Q: The target is a nuclear transport factor 2 family protein from Alphaproteobacteria, with this sequence: MSLKHSFAQLKAQGYDHSDIHEIKACITGADTAWAGMKFTRLTAAGTPLPPKDRASGYDLKKFEDGWRIVKLTGADAGKPLVCPVAQ

The starting binder is a nanobody, numbered sequentially along its chain: QVQLQESGGGLVAAGGSLRLSCAASGNIDLILYMGWYRQAPGKERELVASIFLGILTHYADSVKGRFTISRDNAKNTVYLAMASLKPEDTAVYYCAAAVLPPGQVEVTVTRDDNYWGQGTQVTVSS

Here is the predicted structure of the unmutated complex.
């Protein structure tokens, strides 16, 4: 299932935007980093789409023109955001 | 430490367009979040649009379909393209950012940890 297809399914469920309530960022190497967030998905009316507690994670790499996401790693919403082990 | 410089505000007729810019400079290793807030006279500051890690965007309902936030990866600069402007969009627009400073190997931030710009006035005449 492609990323576009998954997003279309979210919109069909009433997804409007996310409320991000925590961000963690970590340097994992000379030109690598990780960032994670905890968030709640909301409808336009402000009603949470279950599950209320969600988390995501991202591997980042620094290029000449700035940092970019290079991988979606996920994160456990039931646990604190933690830095991955540096290489 | 971190400075945010807004530009692009001004006076515009209803139905018109403006593009705001916010350049971040100073002790920055990684920009986690940049956003635009606005405050009209007698009202509380409200979120207009934000961008997480340069790609994940969020908009207030009042501006969806009219405003677009974007980021220039090379310049630590965020833009707010504003179209179909209405008199109720009149406000001071503030840039906000959350960053990882150089020399820090990790940070945890919430909305209260933002750096703020000085603001730029947008006035939409009827």

A: None of these binders has been made or tested, so all structures and outcomes are predictions.

Q: Is L30->V + V109->F, in the binder's CDR1 and CDR3, favourable or unfavourable for binding?

A: Unfavourable, by prediction. Binder L30 rests on target W67, while V109 lies against target I23 and forms a backbone hydrogen bond with it. The candidate cannot be placed reliably on the target. Valine may be too short at 30, or phenylalanine too bulky at 109, but the effects cannot be separated. The starting sequence remains the working design.

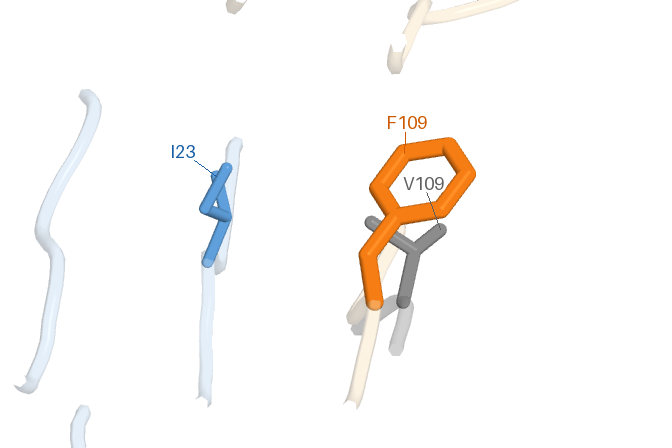
V109->F beside target I23, with the old side chain gray, the new one orange and target residues blue. The close-ups each come from a single predicted structure, whose polar contacts are dashed; only those that persist from model to model count as bonds in the text.

Q: What is the expected outcome of L53->F + L100->I, in CDR2 and CDR3?

A: Probably diminished binding. Binder L53 nestles among target A35, Y58, L60 and I69, and L100 leans on target I27. With both substituted, no dependable binding arrangement emerges. A ring could crowd the site that leucine fills at 53, though either substitution may be responsible. Neither is kept.

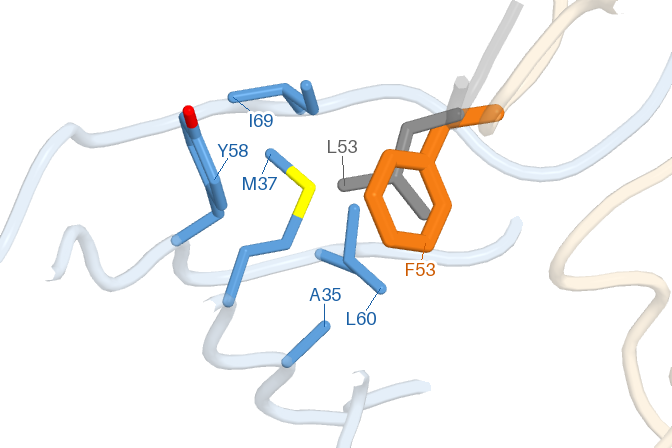
L53->F with target A35, M37, Y58, L60 and I69.

Q: With L100->Y, is binding tightened or loosened?

A: Seemingly neither, in the model. The tyrosine keeps leucine's contact with target I27, extends to A25 and C26, and hydrogen-bonds to the I27 backbone. Elsewhere, binder D29 loses its salt bridge to target K62, so gains and losses may cancel. L100 stays.

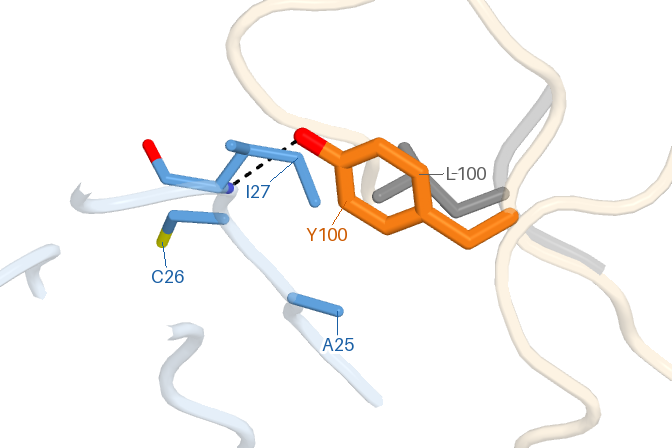
L100->Y with target A25, C26 and I27.

Q: Would I55->V + V107->F, in CDR2 and CDR3, tighten or loosen the grip?

A: Loosen it, the prediction says. Binder I55 touches target I69, and V107 pairs its backbone with target A25, as neighbouring strands do in a sheet. The candidate's position on the target is uncertain. An aromatic ring might disturb that pairing, but this candidate alone cannot assign the cause, and it is dropped.

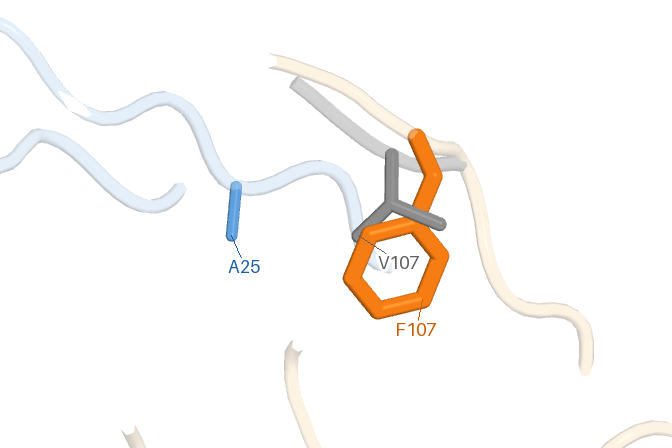
V107->F beside target A25.

Q: Can you tell me whether V107->Y improves or worsens binding?

A: It is predicted to worsen it. This substitution alone leaves the complex without a trustworthy model. Valine is compact and favours an extended backbone, which suits its hydrogen bonding to target A25. Both candidates with a ring here fare worse, suggesting limited room, so V107 stays.

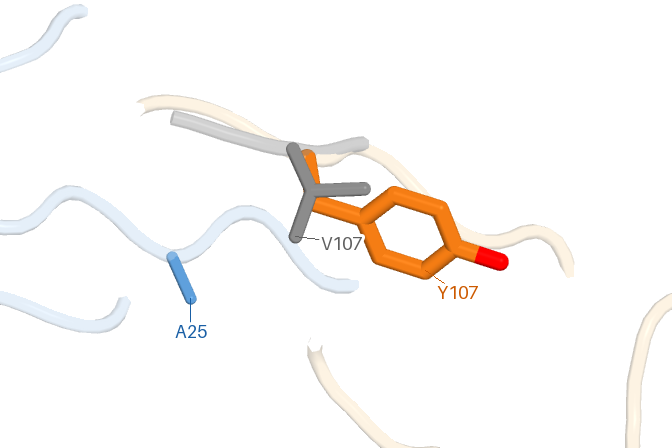
V107->Y beside target A25.

Q: What does V105->K, in CDR3, do to complex formation?

A: Complex formation is predicted to be favoured. Lysine keeps valine's backbone hydrogen bond to target I27 and adds no contact, so the contacts do not explain the gain. A flexible, charged side chain may sit better here if it faces water. K105 enters the working design.

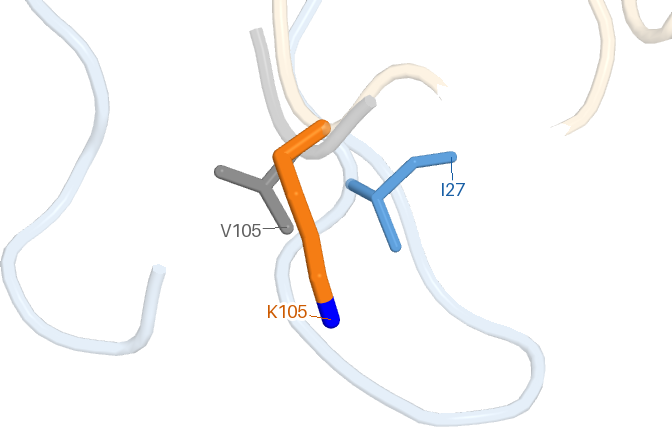
V105->K beside target I27.

Q: Is H58->N, in the binder's CDR2, favourable or unfavourable?

A: Neither; the prediction looks neutral. In the working design, the histidine only grazes target Y15 and S18. Asparagine settles against S18 and hydrogen-bonds to its backbone, perhaps merely replacing a bond to water. The substitution is not adopted at this point.

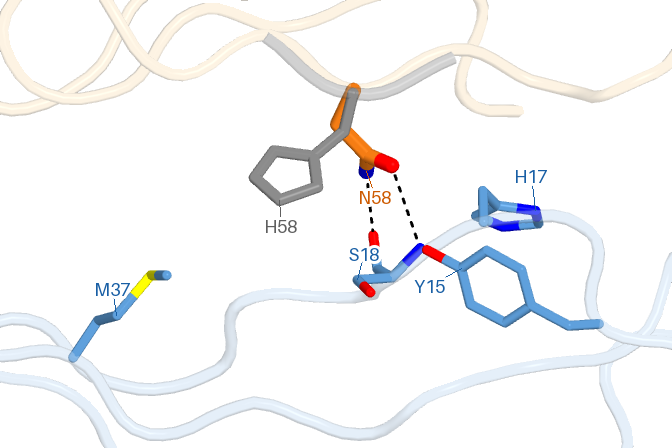
H58->N with target Y15, H17, S18 and M37.

Q: What is the expected outcome of L30->I + H58->N?

A: Probably improved binding. Where leucine meets target W67, isoleucine meets both W67 and L60, and neighbouring binder D29 gains a hydrogen bond to W67. Binder N58 rests on target H17 and bonds to the S18 backbone. Since H58->N alone looks neutral, the gain likely comes from a better hydrophobic fit at 30, or from the combination. Both are carried forward.

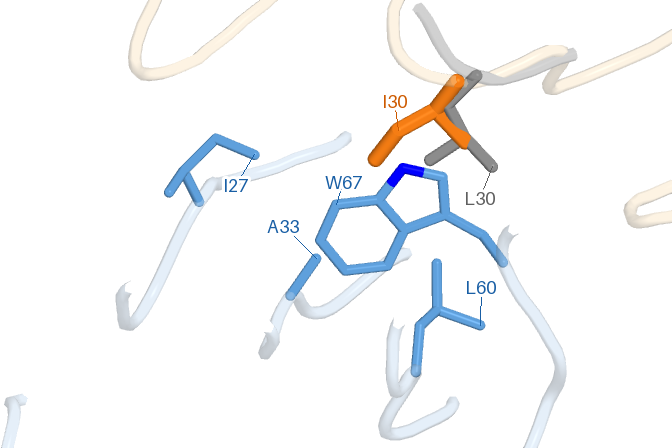
L30->I with target I27, A33, L60 and W67.

Q: With D29->L, in CDR1, is binding tightened or loosened?

A: Apparently neither, as computed. Aspartate forms a salt bridge with target K62 and hydrogen bonds with W67. Leucine gives these up for a contact with target I27, and binder I30 loses touch with target L60. The new hydrophobic contact may compensate, or the polar bonds may be worth little. D29 stays.

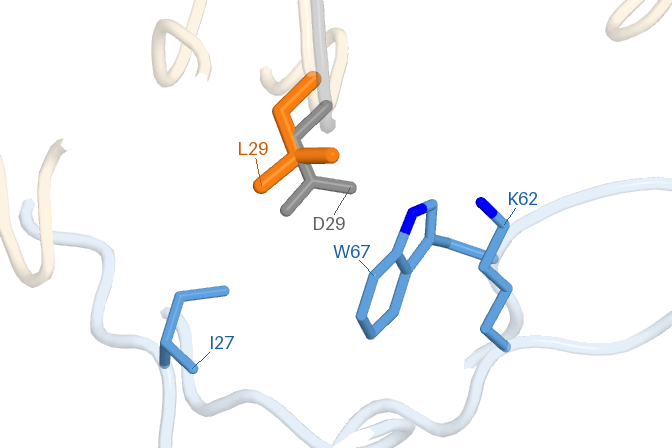
D29->L with target I27, K62 and W67.

Q: Would L56->M, in CDR2, tighten or loosen the grip?

A: Likely neither, by prediction. Both side chains lie against target Y58. They are hydrophobic and similar in size, so they plausibly cover the ring equally well. L56 is retained.

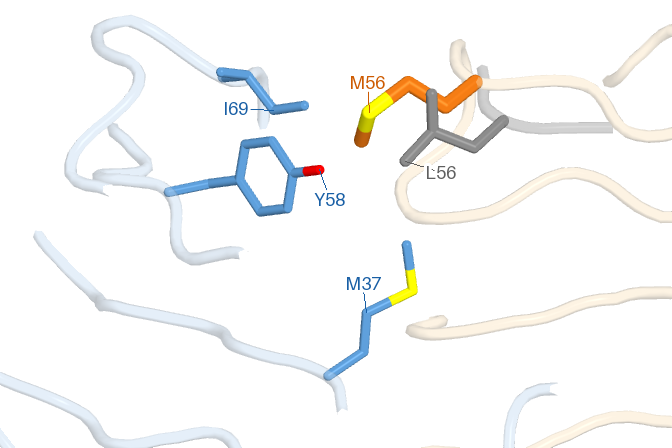
L56->M with target M37, Y58 and I69.

Q: Does N58->A in the binder improve or worsen binding?

A: Neither; it is modelled as neutral. Alanine still touches target H17 but cannot make asparagine's hydrogen bond to the S18 backbone. Binder K64 also loses a hydrogen bond to the backbone of target D16. These bonds seem dispensable, which supports isoleucine 30 as the source of the earlier gain. The working design keeps N58.

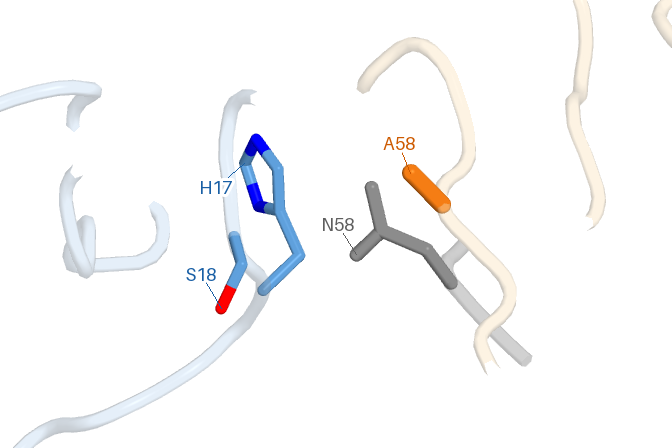
N58->A with target H17 and S18.

Q: What does I55->V alone do to complex formation?

A: It is predicted to leave it unaffected. Either residue only brushes target I69, so losing a methyl group should cost little. This points to V107->F as the trouble in the earlier pair, although the working design has changed since. I55 stays.

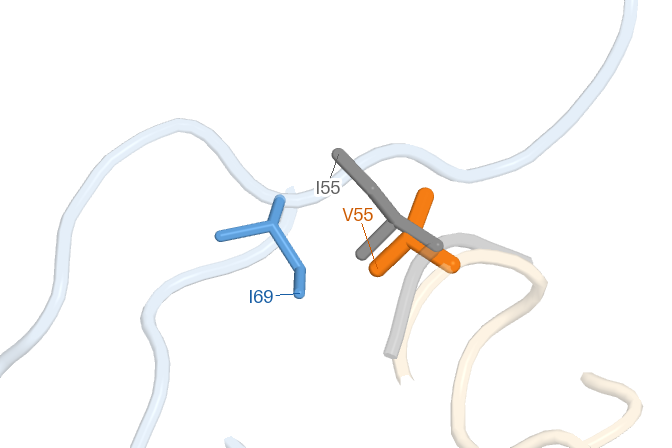
I55->V beside target I69.

Q: Is K105->F favourable or unfavourable for binding?

A: Strongly unfavourable, by prediction. The binder adopts a different pose, in which phenylalanine lies on target I69, V70 and L72 and the backbone bond from position 105 to target I27 is gone. The ring may seek a hydrophobic surface at the expense of the strand pairing that valine and lysine both support. K105 stays.

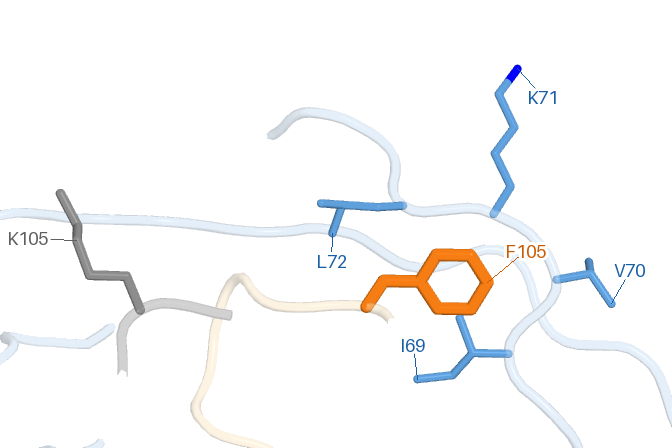
K105->F with target I69, V70, K71 and L72, the old binder laid onto the new pose.

Q: What is the expected outcome of Y59->A + E106->F, in CDR2 and CDR3?

A: Probably unchanged binding. Binder Y59 skims target H17, and alanine skims D16 and H17. Binder E106 forms a salt bridge with target K24 and touches C26 and C83, whereas phenylalanine keeps only C26. The salt bridge appears expendable, though the substitutions could mask each other. Neither is adopted.

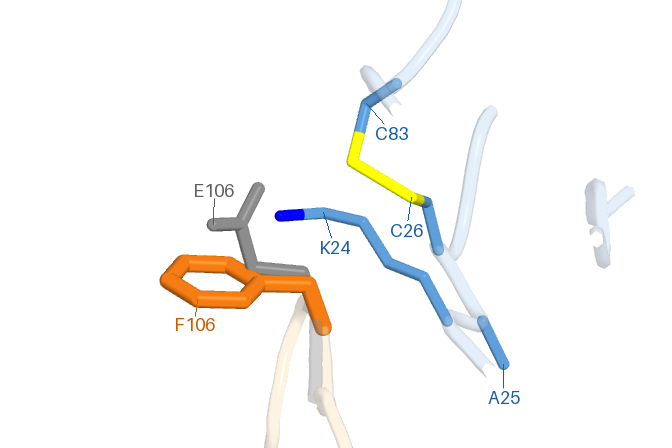
E106->F with target K24, A25, C26 and C83.

Q: With N114->Y, in CDR3, is binding tightened or loosened?

A: Tightened, by the look of the model. Asparagine has no lasting target contact, while tyrosine just reaches target I20 and I23. Meanwhile, binder F52 loses its contact with I20, and V109 no longer presses against I23. These shifts do not clearly explain the gain, though the ring might help shield the hydrophobic patch or steady CDR3. Y114 joins the working design.

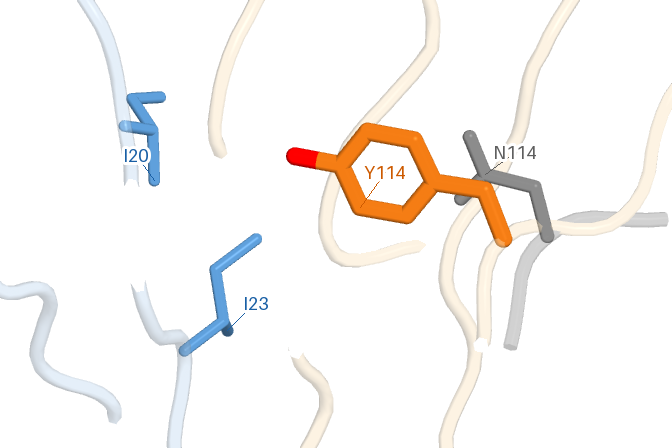
N114->Y with target I20 and I23.

Q: Would L56->I tighten or loosen the grip?

A: Neither, most likely, in the prediction. Leucine now touches target Y58 and I69, and isoleucine keeps only Y58. Elsewhere, binder K64 no longer sits near the like charge of target K11. Leucine, methionine and isoleucine all reach Y58, which may be all this position needs. L56 stays.

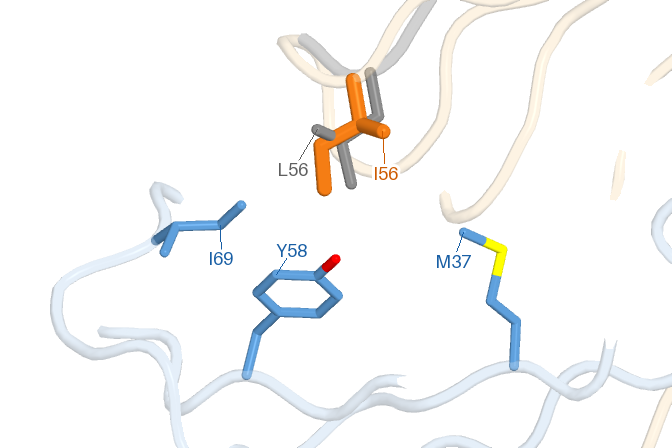
L56->I with target M37, Y58 and I69.

Q: Which design is best overall?

A: The one carrying L30->I + H58->N + V105->K + N114->Y, which is predicted to bind far better than the start, with a confidently modelled interface: QVQLQESGGGLVAAGGSLRLSCAASGNIDIILYMGWYRQAPGKERELVASIFLGILTNYADSVKGRFTISRDNAKNTVYLAMASLKPEDTAVYYCAAAVLPPGQKEVTVTRDDYYWGQGTQVTVSS

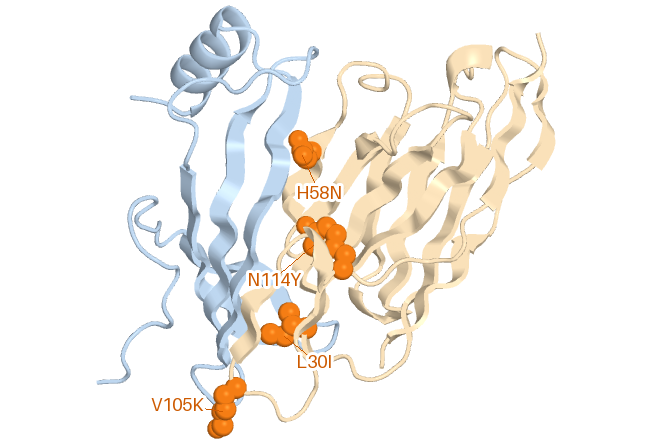
The final complex, with the target pale blue, the binder pale orange and side chains that differ from the start as orange spheres.

Q: What does this target want from a binder?

A: The predictions favour a CDR3 that runs along a target strand, with binder positions 105, 107 and 109 bonded backbone to backbone with target I27, A25 and I23. Lysine is preferred at 105, and the valines at 107 and 109 remain.

Alongside, the models favour hydrophobic cover for the target's sheet. Binder I30 covers target L60 and W67; binder L32, Y33 and F52 gather around target I23; and binder L53 sits among target A35, Y58, L60 and I69. A medium-sized hydrophobic residue suits binder position 56, and tyrosine is favoured over asparagine at 114.

Binder K64, E106 and R111 form salt bridges with target D16, K24 and D19, but the polar contacts that are varied, at binder 29, 58 and 106, appear replaceable. Positions 55 and 100 also tolerate some change.

The predictions argue against aromatic rings at binder 105 and 107. L30->V, V109->F, L53->F and L100->I also call for caution, although each appears only within an unfavourable pair.